# Design review: a nanobody against a Dinghuibacter T9SS type A sorting domain-containing protein

A phenylalanine in a target loop marks this site, beside strands bearing hydrophobic side chains and a lysine. The target is a T9SS type A sorting domain-containing protein from Dinghuibacter, possibly a single domain of it. All structures and outcomes here are computed, and none has been tested experimentally.

Target: MAPHRLYAQTSPLPNPDESEKVVKVYPVPAVTFVNFEFQKDYDKSNSLVIYNFIGKKVYETVSMPAKLTLNVSDYYRGLYIYQVRNKTGEIIDSGKFLVTK

Starting nanobody: QVQLVESGGGLVQSGDSLRLSCTASGRTSGIVLMGWYRQAPGKRRELVADILITGMAFYADSVKGRFTISRDNTKDTVYLQMNSLKPEDTAVYYCNAFLLADEEEYWGKGTQVTVSS

The two are predicted to dock like this:
Amino acid sequence: MAPHRLYAQTSPLPNPDESEKVVKVYPVPAVTFVNFEFQKDYDKSNSLVIYNFIGKKVYETVSMPAKLTLNVSDYYRGLYIYQVRNKTGEIIDSGKFLVTK
Amino acid sequence: QVQLVESGGGLVQSGDSLRLSCTASGRTSGIVLMGWYRQAPGKRRELVADILITGMAFYADSVKGRFTISRDNTKDTVYLQMNSLKPEDTAVYYCNAFLLADEEEYWGKGTQVTVSS
Repeated sequence: MAPHRLYAQTSPLPNPDESEKVVKVYPVPAVTFVNFEFQKDYDKSNSLVIYNFIGKKVYETVSMPAKLTLNVSDYYRGLYIYQVRNKTGEIIDSGKFLVTK
Repeated sequence: QVQLVESGGGLVQSGDSLRLSCTASGRTSGIVLMGWYRQAPGKRRELVADILITGMAFYADSVKGRFTISRDNTKDTVYLQMNSLKPEDTAVYYCNAFLLADEEEYWGKGTQVTVSS
């Protein structure tokens, strides 16, 4: 087996994590709203928490819908981190998105 | 404008530990997020852990409890302590940094971690 296959598939491009995301987040960057849409394994007891880039929690819900549309028009421009957790508190998905004006 | 250099990879046995480090150089002011991704043969690159400039860390479920990310902001360096390594952790590990002013990510060239059973 030739190792070139590994090198040919490696890209330094800014890729989103493509391993089986549970939640699709769009648009990125976000201006007025951002959607969190379950792709699989939806459970209404799932929660969402969003942190800004200094680590402050700016959003939290304990029962997110299968598609959550969040108004971010009042959010400061910058980087945000999200975590989706199941009812036992385990992280089932996480990622980041950018808010711009 | 930012260069990332990883080190600390190698060949180890199942159950062993390794510590990866990655140092950013160049225009590093404003790196608000640093992290580690990995890519195994035949698989897509996946997030392992991220850490904010404040020290708040985020982990993939597959490594939670075994891996610890930390950063030294005075050295622009991020570390990944990998304990209880498994053959499934075998991958090329890539350092990642997000520079807020540029709204861009930067990537290292990667370091190989191989865990034999």

Numbering is sequential along each chain, not an antibody scheme. Initially, binder Val32, Leu52 and Leu100 surround that phenylalanine, Phe53, while binder Leu33 lies against target Leu79, Ile81 and Lys96. Each step mutates the baseline, the best nanobody so far.

## Step 1: L99N and L100N

In CDR3, Leu99 has no steady target contact, while Leu100 rests against target Phe53. Predicted affinity rises, and both mutations enter the baseline.

Asn100 keeps the Phe53 contact and hydrogen-bonds to the target's Leu79 backbone, a plausible source of the gain, though Asn99 may contribute without making contact. Target Lys96 changes salt-bridge partner from binder Glu105 to Asp50, and binder Phe58 leaves target Tyr51.

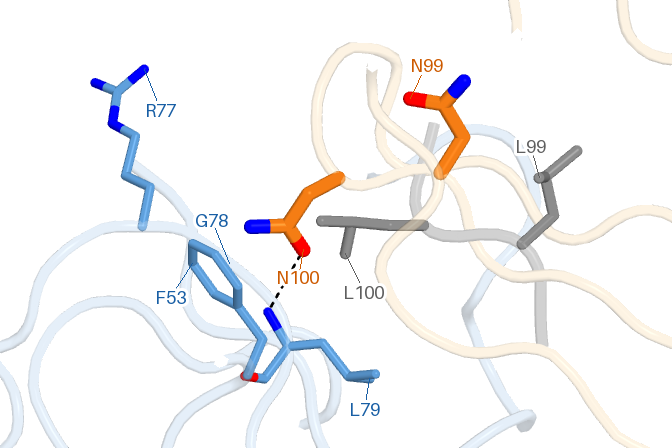
L99N and L100N near target Phe53 and Leu79, with old side chains gray, new ones orange and target residues blue. In every panel, a dashed line is a polar contact in that particular model; the text follows the consensus of the predictions, so the two can differ.

## Step 2: V32A and F98Y

Val32 in CDR1 touches target Phe53, and Phe98 in CDR3 covers target Leu79 and Leu98. With both mutated, predicted affinity falls sharply and no reliable pose emerges. Reduced packing from alanine or an awkwardly placed tyrosine hydroxyl could be responsible.

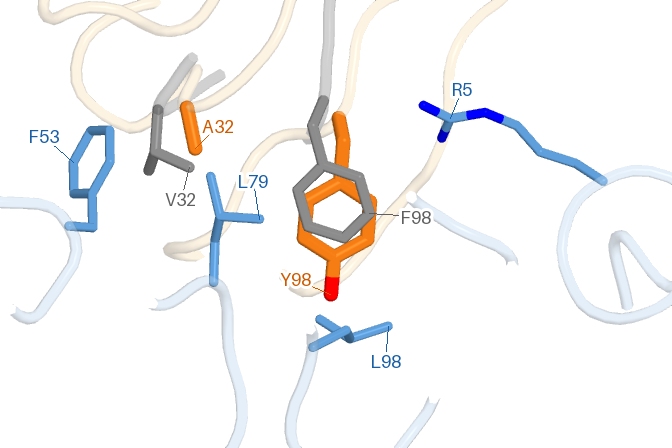
V32A and F98Y with target Phe53, Leu79 and Leu98.

## Step 3: L52S

Leu52 in CDR2 spans target Phe53 and Ile81. This mutation alone causes a large fall in predicted affinity and leaves the pose uncertain. Small, polar serine probably cannot cover those hydrophobic side chains.

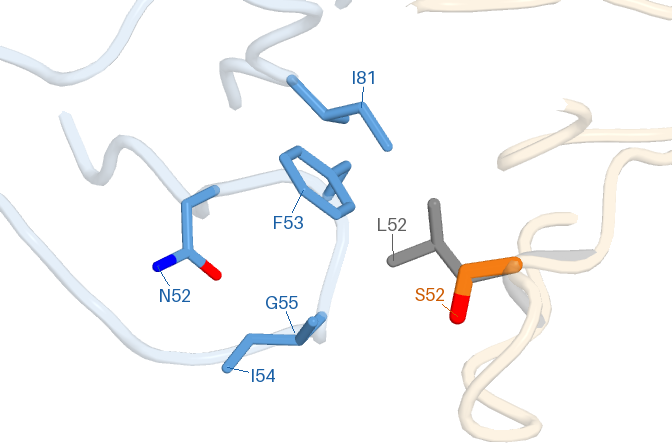
L52S laid onto the baseline pose, near target Phe53 and Ile81.

## Step 4: V32L and F98P

Val32, against target Phe53, is enlarged, while Phe98, against target Leu79 and Leu98, becomes proline. Predicted affinity falls steeply, with no dependable pose. Leucine may crowd the site, or proline may distort CDR3 while giving up the aromatic contacts.

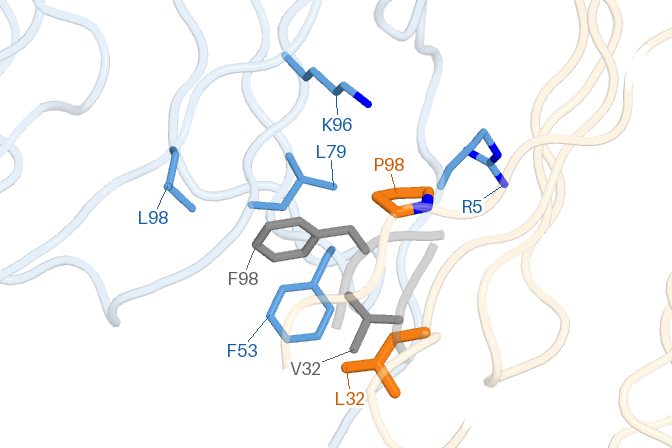
V32L and F98P with target Phe53, Leu79 and Leu98.

## Step 5: M56I and F98W

Met56 in CDR2 leans on target Tyr51, and Phe98 on the two target leucines. Predicted affinity falls, and the binder's placement is unresolved. Both replacements are hydrophobic, so isoleucine's branching or tryptophan's bulk may be a poor fit.

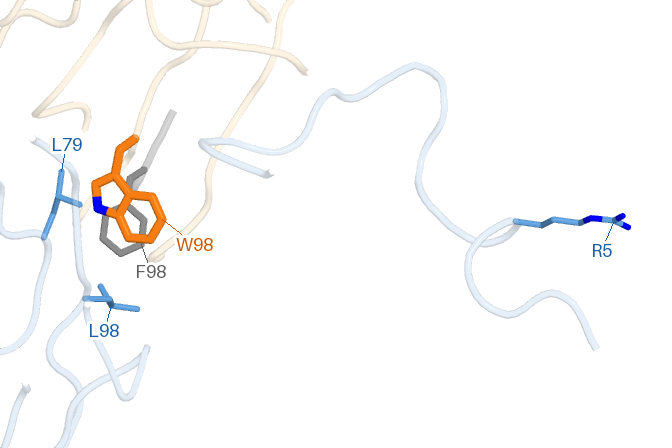
F98W with target Leu79 and Leu98.

## Step 6: F98Y and N100R

The mutations replace Phe98, on target Leu79 and Leu98, and Asn100, which touches target Phe53 and bonds to the Leu79 backbone. The result is a large fall in predicted affinity, without a trustworthy pose. Either mutation could disturb how CDR3 sits around Leu79.

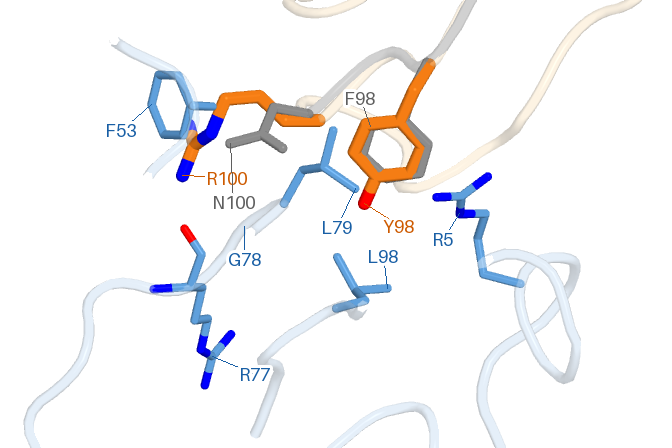
F98Y and N100R laid onto the baseline pose, near target Phe53, Arg77, Leu79 and Leu98.

## Step 7: L52V and F98M

Leu52 contacts target Phe53 and Ile81, while Phe98 contacts target Leu79 and Leu98. Predicted affinity falls far below the baseline, and the pose is in doubt. Valine is shorter and methionine lacks a flat ring, so hydrophobicity without the matching shape may be insufficient.

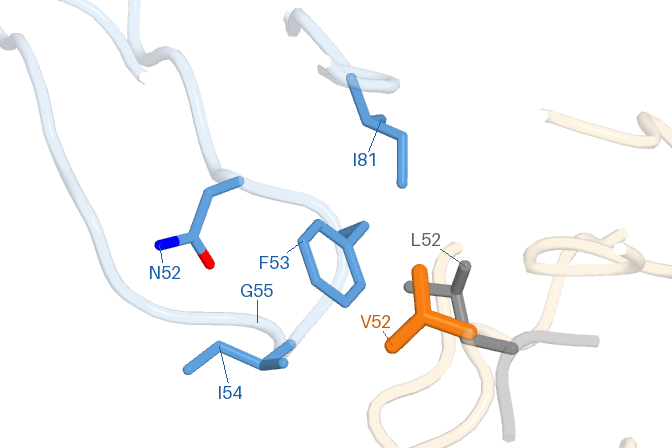
L52V near target Phe53 and Ile81.

## Step 8: N100R

Asn100, beside target Phe53 and bonded to the Leu79 backbone, now changes alone. Predicted affinity falls heavily, and no convincing pose forms. Arginine may be too long for that bond and be repelled by nearby target Arg77. This mutation could therefore account for step 6 without any harm from F98Y.

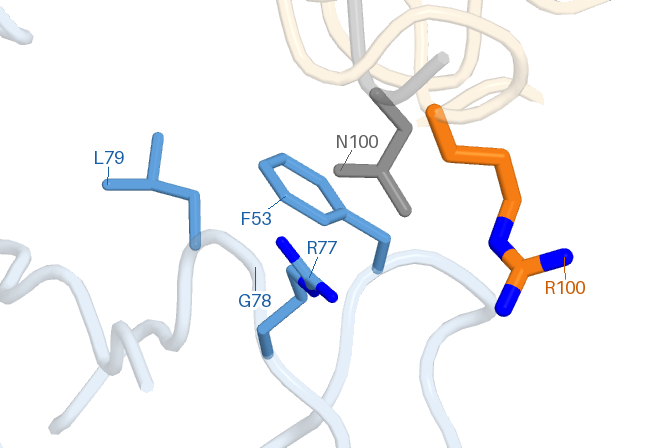
N100R with target Phe53, Arg77, Gly78 and Leu79.

## Step 9: M56K

Met56 lies against target Tyr51. With lysine there, predicted affinity rises sharply, and M56K joins the baseline.

Lys56 touches both Tyr51 and Gly55 of the target, and the pose shifts. Binder Arg44 gains a salt bridge with target Glu20 and binder Leu33 packs against target Ile81, while binder Asp50 loses its bridge to target Lys96. Lysine probably preserves methionine's unbranched packing while exposing its charge to water, though the gain may owe much to the repositioning.

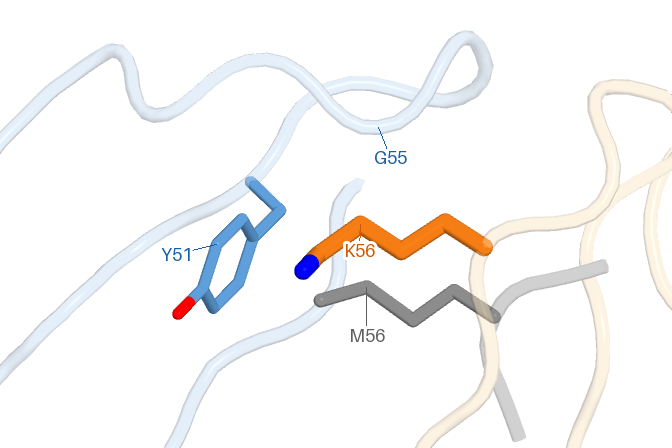
M56K with target Tyr51 and Gly55.

## Step 10: I53Y and E104R

Ile53 in CDR2 has no lasting target contact, while Glu104 in CDR3 packs and forms a salt bridge with target Arg5. Predicted affinity rises, and both mutations are carried forward.

The pose shifts again. Binder Tyr53 reaches target Phe53 and Ile54, whereas Arg104 only grazes target Leu6. The added aromatic packing may outweigh the lost salt bridge, but neither mutation is tested alone.

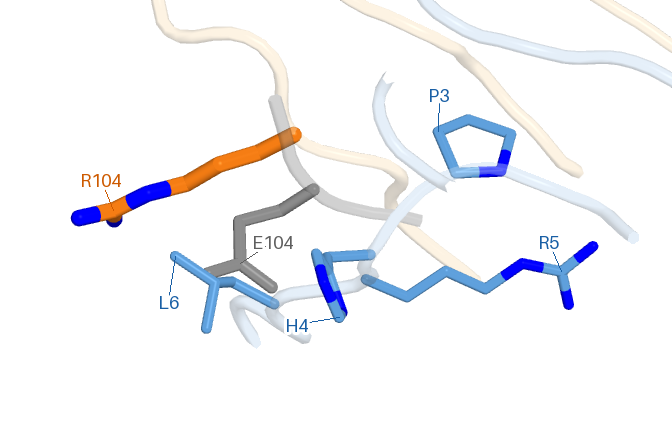
E104R near target Arg5 and Leu6.

## Step 11: Y53F and F58L

In CDR2, Tyr53 meets target Phe53 and Ile54, and Phe58 meets target Tyr51 and Ile81. A steep fall in predicted affinity follows.

The binder's new Phe53 keeps both contacts, but Leu58 retains only Ile81. Lost ring packing against Tyr51 is a likely cause, although the missing hydroxyl at binder position 53 may also matter.

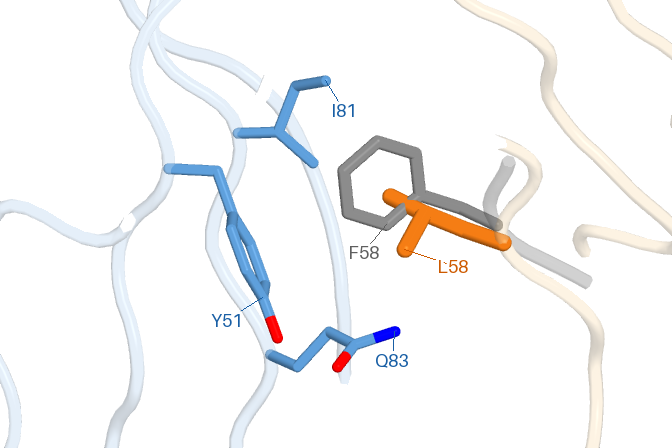
F58L with target Tyr51, Ile81 and Gln83.

## Step 12: Y59P

Tyr59 in CDR2 just brushes target Ile91. Predicted affinity is essentially unchanged, so the baseline stays.

Pro59 makes similarly faint contact, and binder Arg104 picks up target His4. This peripheral position seems to contribute little.

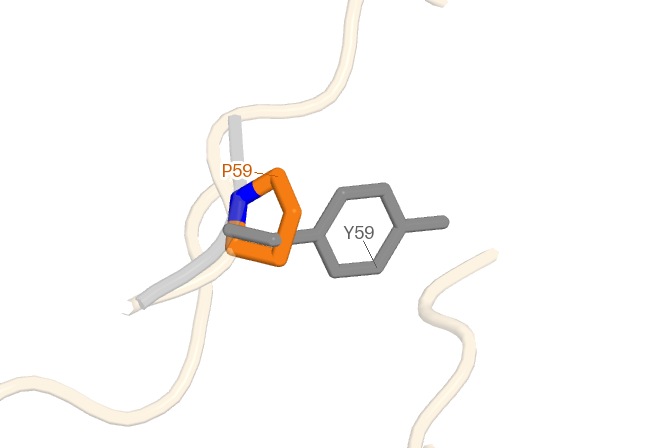
Y59P, with no target residue close enough to be drawn.

## Step 13: L52I and E103Q

Leu52 sits on target Phe53 and Ile81, while Glu103 in CDR3 forms a salt bridge with target Arg77 and touches target Leu98. Predicted affinity falls markedly.

Ile52 keeps both contacts and adds target Ile54. Neutral Gln103 still touches Arg77 but loses the bridge and Leu98. Binder Val32 leaves target Leu79, while binder Phe58 and Asn100 gain target Gln83 and Phe53, respectively. The lost charge pair is a plausible cause, but isoleucine's different branching could share the blame.

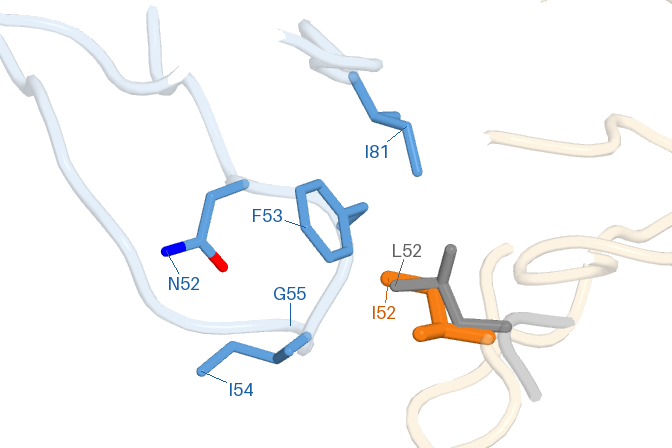
L52I near target Phe53, Ile54 and Ile81.

## Step 14: L33F and F98H

Leu33 in CDR1 lies against target Leu79, Ile81 and Lys96, and Phe98 against target Leu79 and Leu98. The pair brings a large fall in predicted affinity and no credible pose. Phenylalanine may overfill its space, or histidine may be too polar for the leucines.

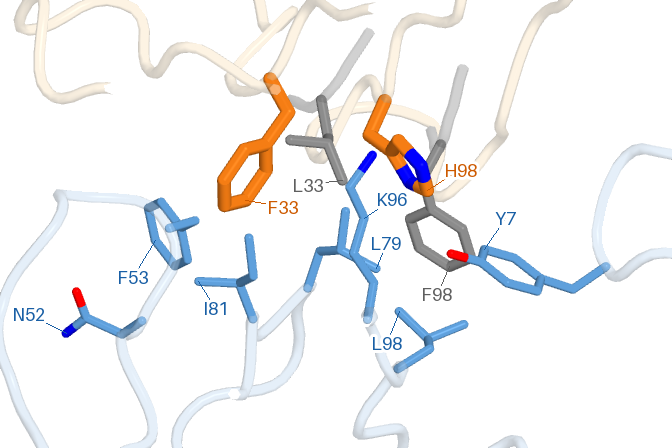
L33F and F98H with target Leu79, Ile81, Lys96 and Leu98.

## Step 15: L52W

Leu52, against target Phe53 and Ile81, takes a much larger side chain. Predicted affinity falls drastically, leaving the pose undetermined. Since serine also fares badly alone, this position appears to need a hydrophobic residue of closely matched size.

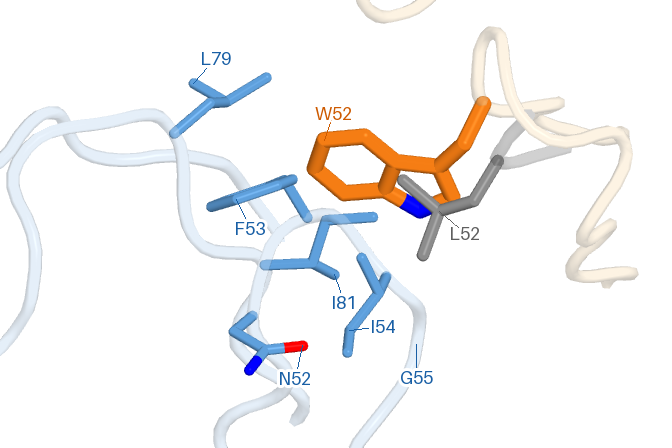
L52W near target Phe53, Leu79 and Ile81.

## Step 16: K56T and F98L

Lys56 contacts target Tyr51 and Gly55, while Phe98 contacts target Leu79 and Leu98. Predicted affinity falls a long way, with no well-defined pose. Threonine may lack lysine's reach, or leucine may fail to replace the ring's flat surface.

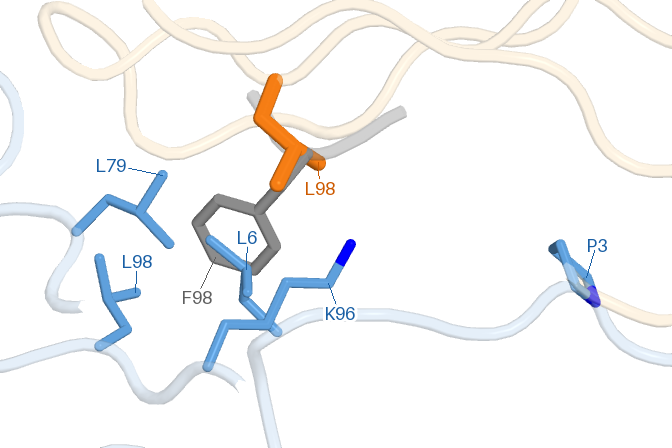
F98L with target Leu79, Lys96 and Leu98.

## The final design and what the target wants

The best design comes from step 10 and carries I53Y, M56K, L99N, L100N and E104R. Its predicted affinity is far above that of the start, and its interface is confidently modelled.

Final nanobody: QVQLVESGGGLVQSGDSLRLSCTASGRTSGIVLMGWYRQAPGKRRELVADILYTGKAFYADSVKGRFTISRDNTKDTVYLQMNSLKPEDTAVYYCNAFNNADEREYWGKGTQVTVSS

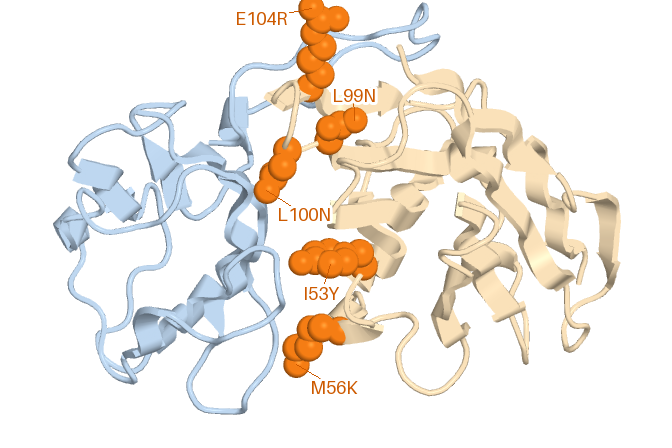
The final complex, with the target pale blue, the binder pale orange and side chains that differ from the start as orange spheres.

The predictions favor closely fitted hydrophobic cover for target Phe53, Leu79, Ile81 and Leu98, supplied by binder Val32, Leu33, Leu52 and Phe98. Every variant that replaces Phe98 fares worse, but each includes another mutation, so its role is inferred. In CDR2, the predictions favor long, unbranched Lys56 and aromatic Phe58 against target Tyr51, and Tyr53 against target Phe53 and Ile54.

Polar partners complete the modelled interface. Binder Thr54 and Asn100 hydrogen-bond to the target backbone at Ile54 and Leu79. Binder Arg44 and Glu103 pair with target Glu20 and Arg77, while binder Tyr37, Asn96 and Glu105 engage target Lys96.

The clearest things to avoid, according to the predictions, are a small polar or very bulky residue at binder position 52 and arginine at 100. On weaker evidence from paired mutations, they also discourage reshaping binder positions 32 and 33, removing the rings at 58 and 98, or neutralizing Glu103.